The target is lipopolysaccharide core biosynthesis protein from Citrobacter.

Target sequence: MNILKGEPLNDINESNKEDIKACIQQLHRAGLASNDIHAGNFIRTPSGELRIIDLSCKGSLKICQANDILVLQNKYHMNIEGQGLVYKLIQLKEKFRRLSRKMRGK

Starting minibinder: PERFYRKTGYQLVYDENERFFDVYDPNGNRVNLSFSFSKDAIEEVAELFKDESMRERFLRVARAAQ

Predicted complex (target, then binder):
């Protein structure tokens, strides 16, 4: 197995979030999804290009893409929005789930 | 290098030396994006290719990349 060039990110933060947002948007336009967004799945190459590893979508592409966006929004607080009906329904479901937990004191 | 045409018109090209895929848009321009798959995701992605022959070749290449 060849060693991949570059270094995995230690964290998703202010210094790289615009690059990550752009990378995920391009991935989605190409008809792909990560479904496992965390810093270790992004490799910064020596040329500065950001590479996504270990794409893990199984099942519905639209659901995986929605999950990617919601993780970036909710966990990493990025200004990013998904597209389409499936995304909107999943986004609403997640908002209700978060609100329900908050009302229960969780 | 072999091009794997997606139903969307996007193309994937596998780089055997770097062990990742590059992406080209329907006009043939390289998108600033490269990636690799987890083992479990390869078969699901293969369903998005243009025809059976291309799907089978993609599966062979992607599984060998593991």
């Amino acid at each position: 197995m060849n060693i991949l060039k570059g270094e995995p990110l230690n964290d998703i933060n202010e210094s790289n979030k615009e690059d990550i947002k752009a990378c995920i948007q391009q991935l989605h336009r190409a008809g792909l999804a990560s479904n496992d967004i965390h810093a270790g799945n992004f490799i910064r190459t020596p040329s500065g290009e950001l590479r996504i590893i270990d794409l893990s979508c199984k099942g519905s592409l639209k659901i995986c893409q929605a999950n990617d966006i919601l993780v970036l929004q909710n966990k990493y607080h990025m200004n990013i929005e998904g597209q389409g009906l499936v995304y909107k329904l999943i986004q609403l479901k997640e908002k209700f789930r978060r609100l329900s937990r908050k009302m229960r004191g969780k | 290098p072999e091009r794997f045409y997606r139903k969307t018109g996007y193309q994937l090209v596998y780089d055997e030396n770097e062990r990742f895929f590059d992406v080209y848009d329907p006009n043939g321009n390289r998108v600033n994006l490269s990636f690799s798959f987890s083992k479990d995701a390869i078969e699901e992605v293969a369903e998005l290719f243009k025809d059976e022959s291309m799907r089978e070749r993609f599966l062979r290449v992607a599984r060998a990349a593991q």

All structures and outcomes here come from computing and comparing interfaces, not from measurement.

The first step changes binder arginine 6 to phenylalanine and valine 31 to leucine, which greatly increases predicted affinity. Phe6, on the first strand, gives up a hydrogen bond to the backbone of target Gly31 but still lies against target Leu32. Loop residue Leu31 only grazes target Gln26, where valine made firmer contact. A nonpolar partner plausibly suits Leu32 better than a charged one, although the two changes cannot be separated. This variant becomes the working design.

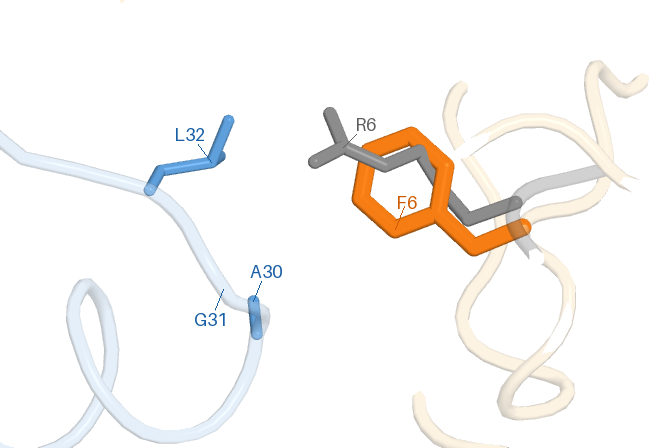
Arginine 6 to phenylalanine near target Ala30, Gly31 and Leu32, with the old side chain gray, the new one orange and target residues blue. The close-ups each come from a single predicted structure, whose polar contacts are dashed; the text counts only contacts that most of the models share.

Relative to the working design, a variant with leucine 33 to valine and serine 34 to methionine is predicted to bind about the same. In this binder loop, Val33 keeps target Gln26 and trades target Leu27 for Ile52. Met34 rests against target Arg51 instead of hydrogen bonding to it, and its backbone still pairs with Ile52. The exchanges seem to balance, and neither change is kept.

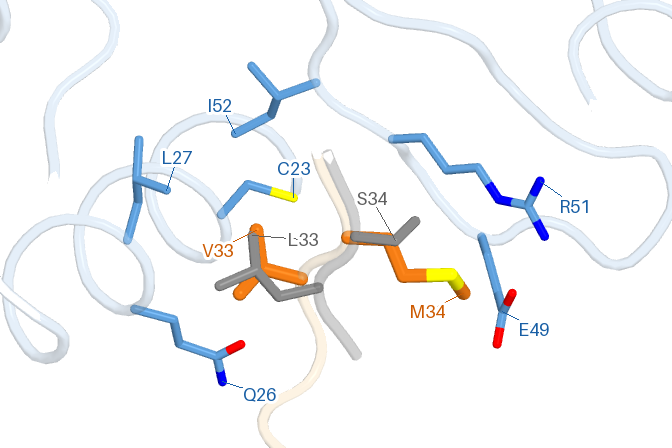
Leucine 33 to valine and serine 34 to methionine near target Gln26, Leu27, Arg51 and Ile52.

For phenylalanine 35 to tyrosine with alanine 41 to serine, the computed outcome is a loss. Binder Tyr35 retains target Leu32, Ile52 and Leu55 and adds Leu27. Ser41, in the binder's first helix, keeps target Ser56, reaches Cys57 and hydrogen bonds to the Leu55 backbone. The added contacts do not explain the loss, though burying a hydroxyl among nonpolar residues may be costly. Both changes are dropped.

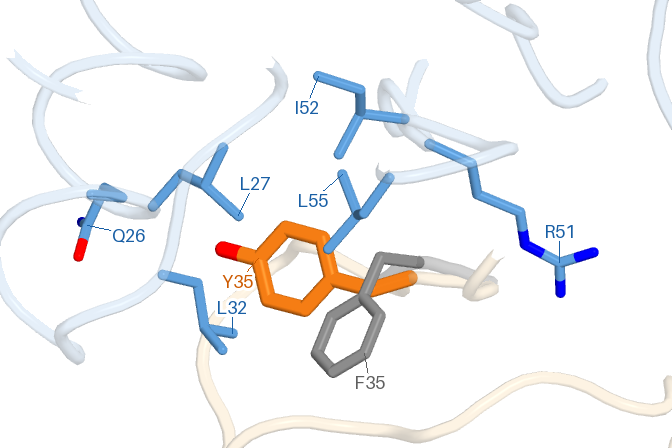
Phenylalanine 35 to tyrosine among target Leu27, Leu32, Ile52 and Leu55.

Changing serine 38 to phenylalanine and alanine 41 to tyrosine leads to lower predicted affinity. Binder Ser38 holds the backbone of target Leu55 through both its own backbone and its hydroxyl. Phe38 forfeits those bonds and lies against target Ile53 and Asp54. Tyr41 gains a hydrogen bond to the backbone of target Ala33, apparently too little compensation. The working design stands.

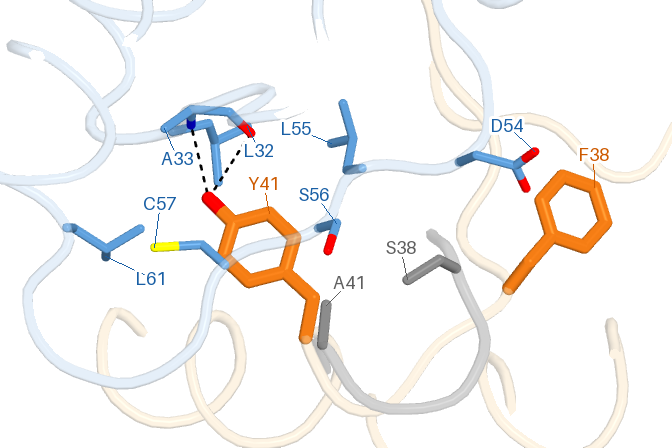
Serine 38 to phenylalanine and alanine 41 to tyrosine near target Ala33, Asp54, Leu55 and Ser56.

Introducing asparagine 32 to tyrosine and aspartate 40 to glutamine leaves the binder's modelled grip essentially unchanged. Tyr32 touches target Glu49 as asparagine did, while Gln40 makes fuller contact with target Lys58. A negative charge at binder position 40 therefore seems dispensable. Neither change is adopted.

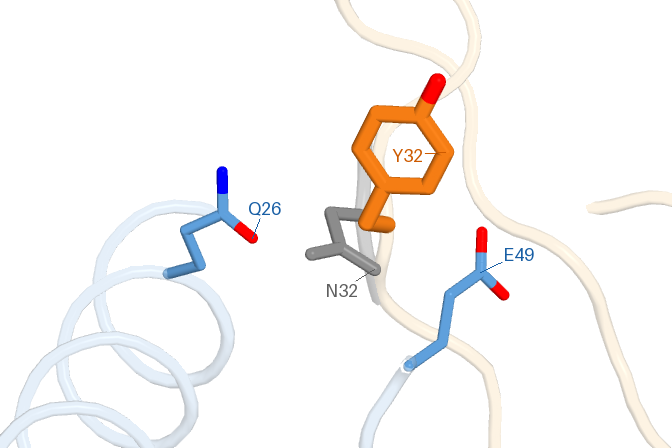
Asparagine 32 to tyrosine near target Gln26 and Glu49.

Within the binder, changing valine 23 to leucine and serine 34 to lysine increases predicted affinity. The longer Leu23, on the third strand, settles against target Ala30, which valine hardly reached. Lys34 keeps the backbone pairing with target Ile52 and lies along target Arg51 despite their like charges. Binder Leu31, Leu33 and Phe35 also gain contacts, so improved packing may outweigh both the repulsion and a lost salt bridge from binder Arg30 to target Glu49. Both changes enter the working design.

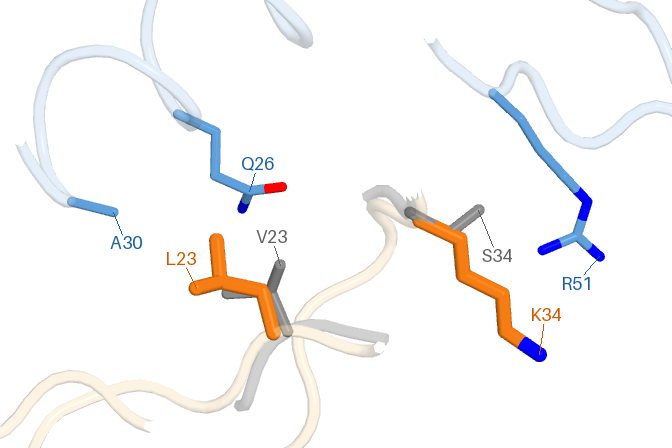
Valine 23 to leucine and serine 34 to lysine near target Gln26, Ala30 and Arg51.

Against this working design, leucine 33 to valine with phenylalanine 35 to isoleucine is expected to bind worse. Binder Val33 loses target Leu27 and Ile52, and binder Ile35 loses target Leu32 and Ile52. The smaller, beta-branched side chains probably leave this hydrophobic patch underfilled, and they are not retained.

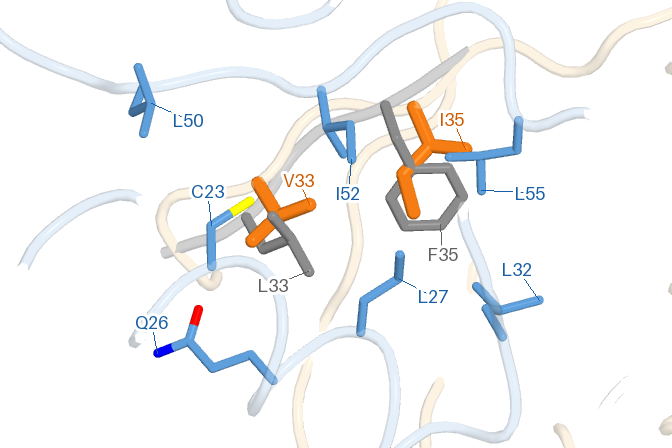
Leucine 33 to valine and phenylalanine 35 to isoleucine near target Leu27, Leu32, Ile52 and Leu55.

The predicted outcome for glutamate 18 to glutamine with leucine 23 to glutamate is a large loss. The variant cannot be placed reliably on the target, so only the old contacts offer clues. Gln18 lacks the charge for the salt bridge to target Arg51, and Glu23 puts a charge where leucine covered target Ala30. Either could be responsible, and both are discarded.

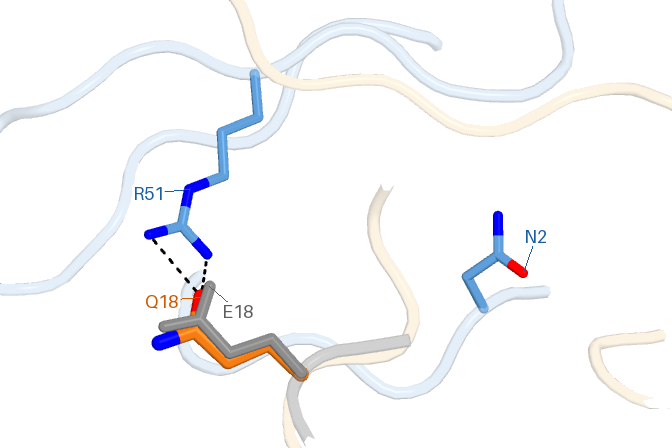
Glutamate 18 to glutamine near target Asn2 and Arg51.

The variant with phenylalanine 35 to leucine and glutamate 44 to isoleucine gives a drop in predicted affinity. Of the hydrophobic target residues under the ring, Leu35 reaches only Leu55. Helix residue Ile44 adds target Cys57 and Leu61 but loses the hydrogen bond to the Gly59 backbone, and binder Ser36 no longer pairs with target Ile52. The new contacts apparently cannot replace the old, and the working design is kept.

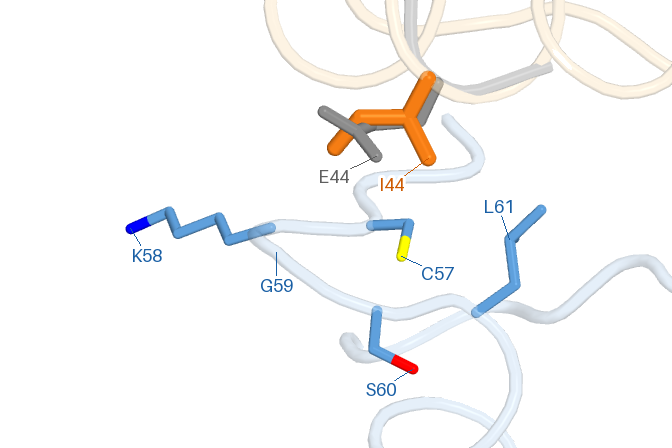
Glutamate 44 to isoleucine near target Cys57, Lys58, Gly59 and Leu61.

Building arginine 19 to glycine and glutamate 44 to aspartate into the working design has little effect on its computed hold. Binder Arg19 only brushed target Asn2, so glycine gives up little. The shorter Asp44 still touches target Lys58 and bonds to the Gly59 backbone, which may be why it is tolerated. Neither change is carried forward.

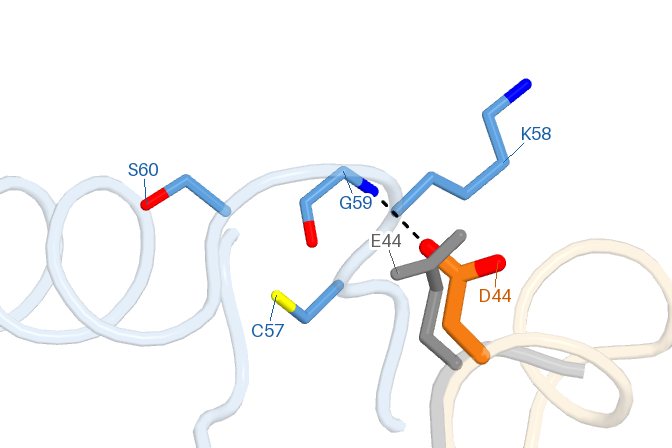
Glutamate 44 to aspartate near target Lys58 and Gly59.

Changing binder leucine 23 to lysine and leucine 33 to tyrosine sharply decreases predicted affinity. No dependable bound structure emerges. By inference, lysine is a poor partner for the methyl group of target Ala30, while tyrosine may crowd the space leucine filled among target Cys23, Gln26, Leu27 and Ile52. Both leucines stay.

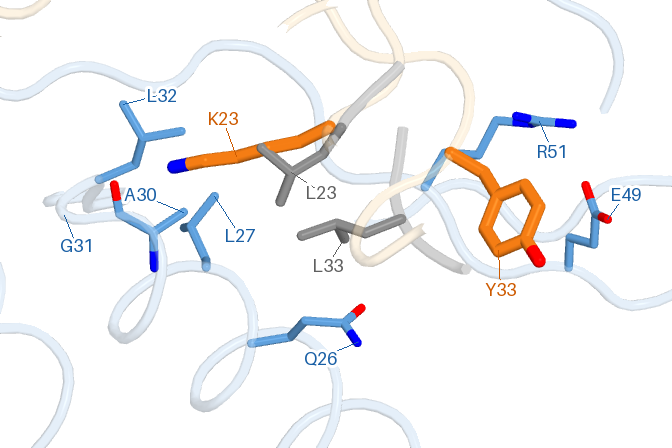
Leucine 23 to lysine and leucine 33 to tyrosine, laid onto the working design's pose near target Gln26, Leu27 and Ala30.

Compared with the working design, phenylalanine 6 to leucine with phenylalanine 20 to leucine is predicted to bind better. Both strand residues keep a partner, Leu6 with target Leu32 and Leu20 with target Arg51, though Leu20 lets go of target Ile53. Elsewhere, binder Thr8 gains a hydrogen bond to the backbone of target Ala30, and binder Asn32 gains one to target Glu49. The smaller side chains may let the sheet sit more comfortably. This variant becomes the working design.

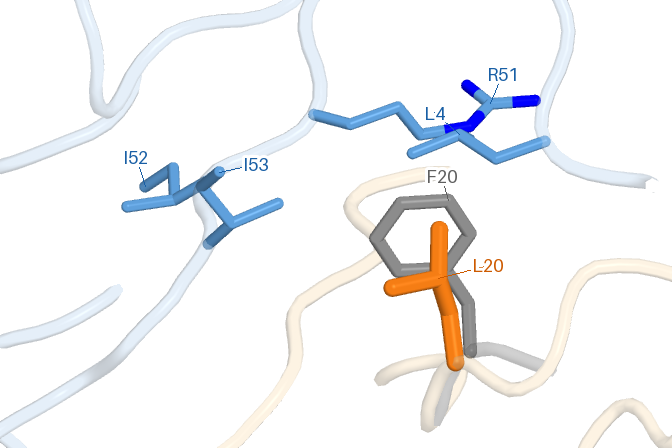
Phenylalanine 20 to leucine near target Leu4, Arg51 and Ile53.

For leucine 20 to threonine with leucine 33 to valine, the modelled result is a loss. Binder Thr20 leaves target Arg51 for Leu4, and Val33 keeps target Cys23 but loses Gln26 and Ile52. Binder Ser36 also loses its backbone pairing with Ile52. Shorter side chains seem to support this region less well, and the pair is set aside.

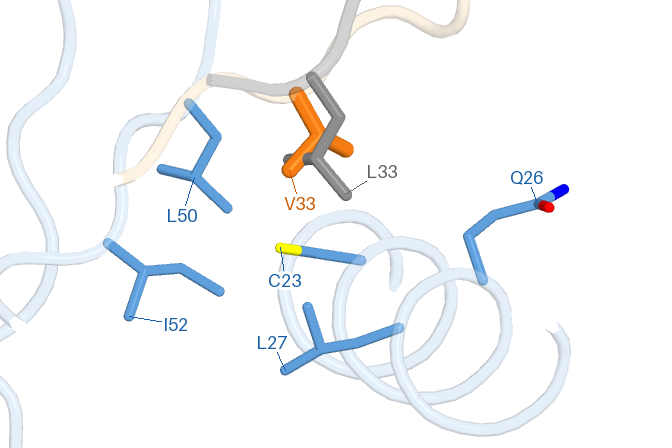
Leucine 33 to valine near target Cys23, Gln26 and Ile52.

The next step, asparagine 17 to serine with alanine 41 to glycine, yields roughly equal predicted affinity. Binder position 17 has no lasting target contact in either form. Gly41 gives up target Ser56, but binder Val45 picks up that contact, perhaps compensating. The working design is unchanged.

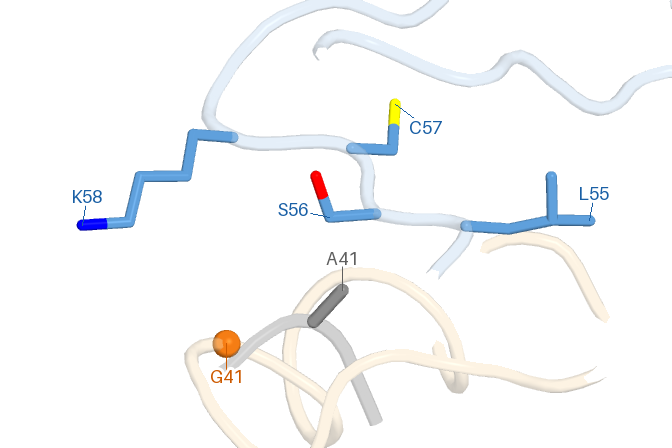
Alanine 41 to glycine near target Leu55, Ser56 and Cys57.

Applying phenylalanine 37 to serine and glutamate 44 to tyrosine greatly loosens the predicted grip. The variant's placement is too uncertain for new contacts to be read. Binder Ser37 lacks the ring that covered target Leu55, and Tyr44 replaces the carboxylate bonded to target Gly59 with a bulky ring. Either may contribute, and neither is kept.

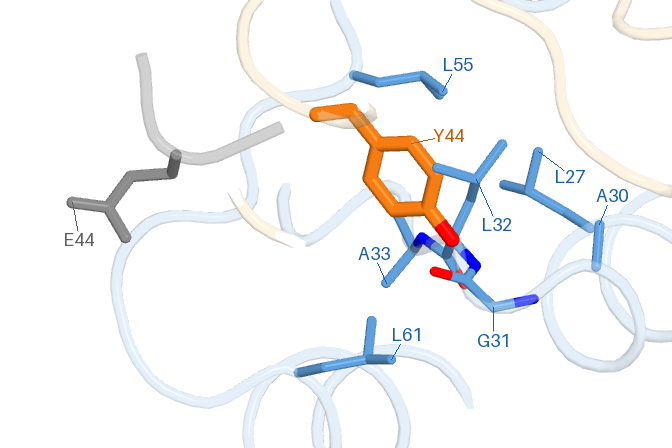
Glutamate 44 to tyrosine, laid onto the working design's pose, with target Leu32, Leu55 and Leu61.

In the binder, changing glutamate 18 to serine and glutamate 44 to lysine decreases computed affinity. Ser18 loses the salt bridge to target Arg51. Lys44 leaves target Lys58 and Gly59 for Cys57 and Leu61, possibly repelled by Lys58. Acidic residues seem better matched to these basic neighbors, and both glutamates remain.

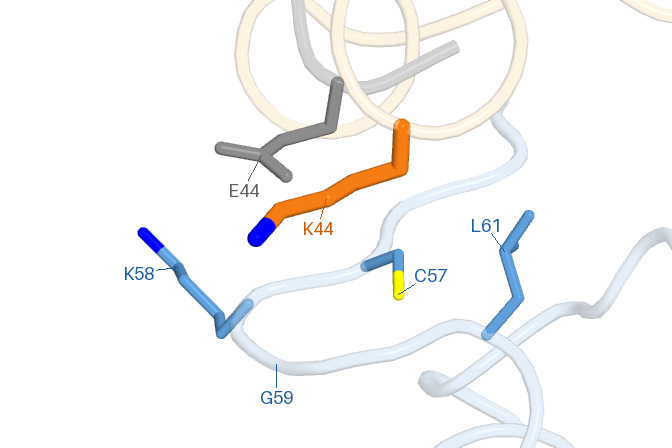
Glutamate 44 to lysine near target Cys57, Lys58, Gly59 and Leu61.

Relative to the working design, asparagine 17 to leucine with lysine 34 to tyrosine is expected to bind far worse. Binder position 17 still has no stable partner. Tyr34 touches target Ile3, abandoning target Arg51 and the backbone pairing with Ile52, and binder Glu18 loses its salt bridge. This suggests a displaced binding loop, although the step does not isolate tyrosine. The variant is dropped.

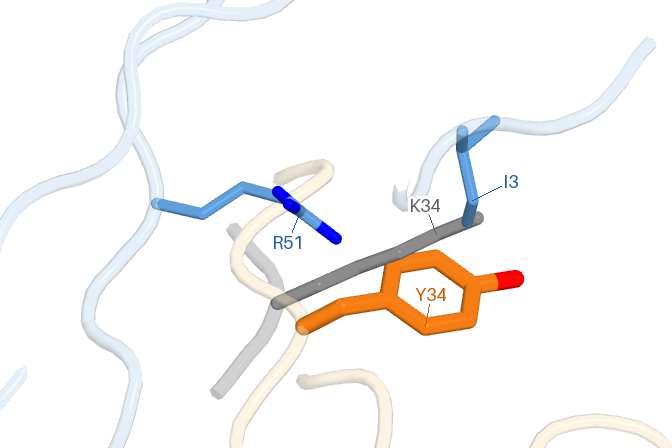
Lysine 34 to tyrosine near target Ile3 and Arg51.

The predicted outcome for phenylalanine 37 to tyrosine with glutamate 44 to glutamine is about even. Binder Tyr37 keeps a ring against target Leu55. Gln44 stays beside target Lys58 but loses the bond to Gly59, perhaps offset by a new one from binder Glu47 to the backbone of target Leu61. Neither change is adopted.

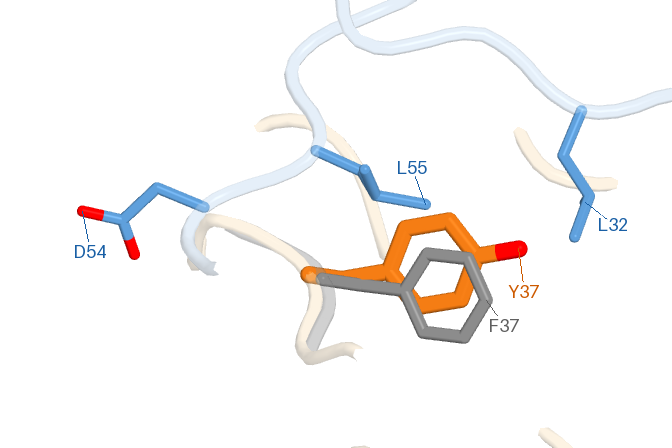
Phenylalanine 37 to tyrosine near target Leu32, Asp54 and Leu55.

Changing leucine 6 to glutamate and serine 38 to lysine brings a large fall in predicted affinity. Binder Glu6 leaves target Leu32 and scarcely reaches Ala30. Lys38 gains a salt bridge to target Asp36 and keeps its backbone pairing with target Leu55, but loses the bond made by the serine hydroxyl. The lost nonpolar contact and hydrogen bond probably outweigh the new charge pair, and the working design stands.

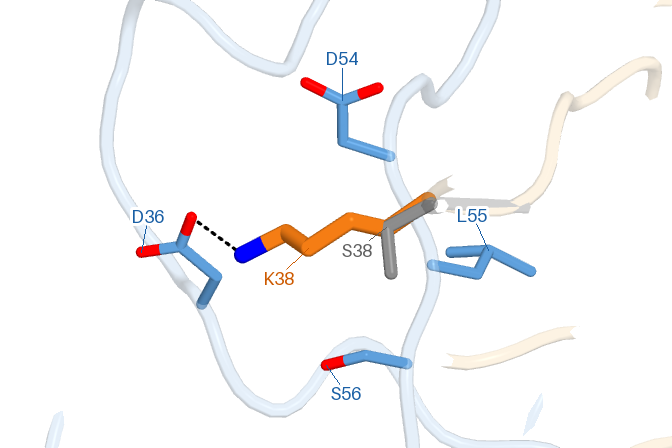
Serine 38 to lysine near target Asp36, Asp54, Leu55 and Ser56.

The best design overall thus carries arginine 6 to leucine, phenylalanine 20 to leucine, valine 23 to leucine, valine 31 to leucine and serine 34 to lysine. It is predicted to bind far better than the start, with a confidently modelled interface.

Final sequence: PERFYLKTGYQLVYDENERLFDLYDPNGNRLNLKFSFSKDAIEEVAELFKDESMRERFLRVARAAQ

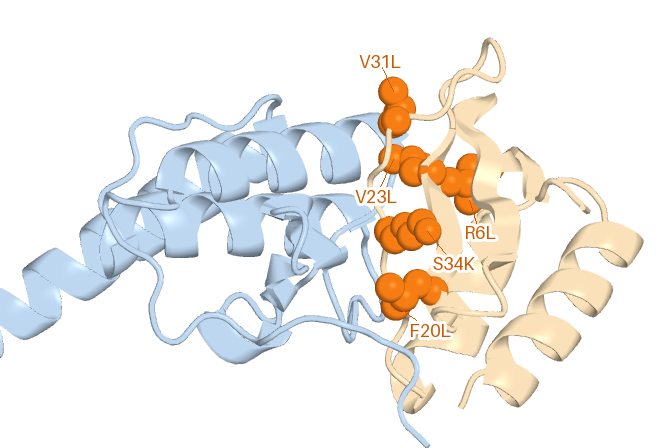
The final complex, with the target pale blue, the binder pale orange and side chains that differ from the start as orange spheres.

The predictions favor a binder whose loop residues 34, 36 and 38 pair with the target backbone at Ile52, Asp54 and Leu55. Around that pairing they favor leucine at binder position 33, phenylalanine at 35 to cover target Leu27, Leu32, Ile52 and Leu55, an aromatic ring at 37 and a small, hydrogen-bonding serine at 38. On the binder's strands, leucines at 6, 20 and 23 suit target Leu32, Arg51 and Ala30 respectively. Binder Glu18 complements Arg51, while position 44 accepts glutamate, aspartate or glutamine beside target Lys58.

Because the changes come in pairs, each single-position preference is an inference. With that caution, the predictions disfavor charge at binder positions 6 and 23, smaller or more polar residues at 35 and serine at 37, tyrosine at 33, 34 or 44, isoleucine or lysine at 44, large residues at 38, and loss of the acid at 18. They favor keeping the backbone pairing and nonpolar packing intact over simply adding contacts.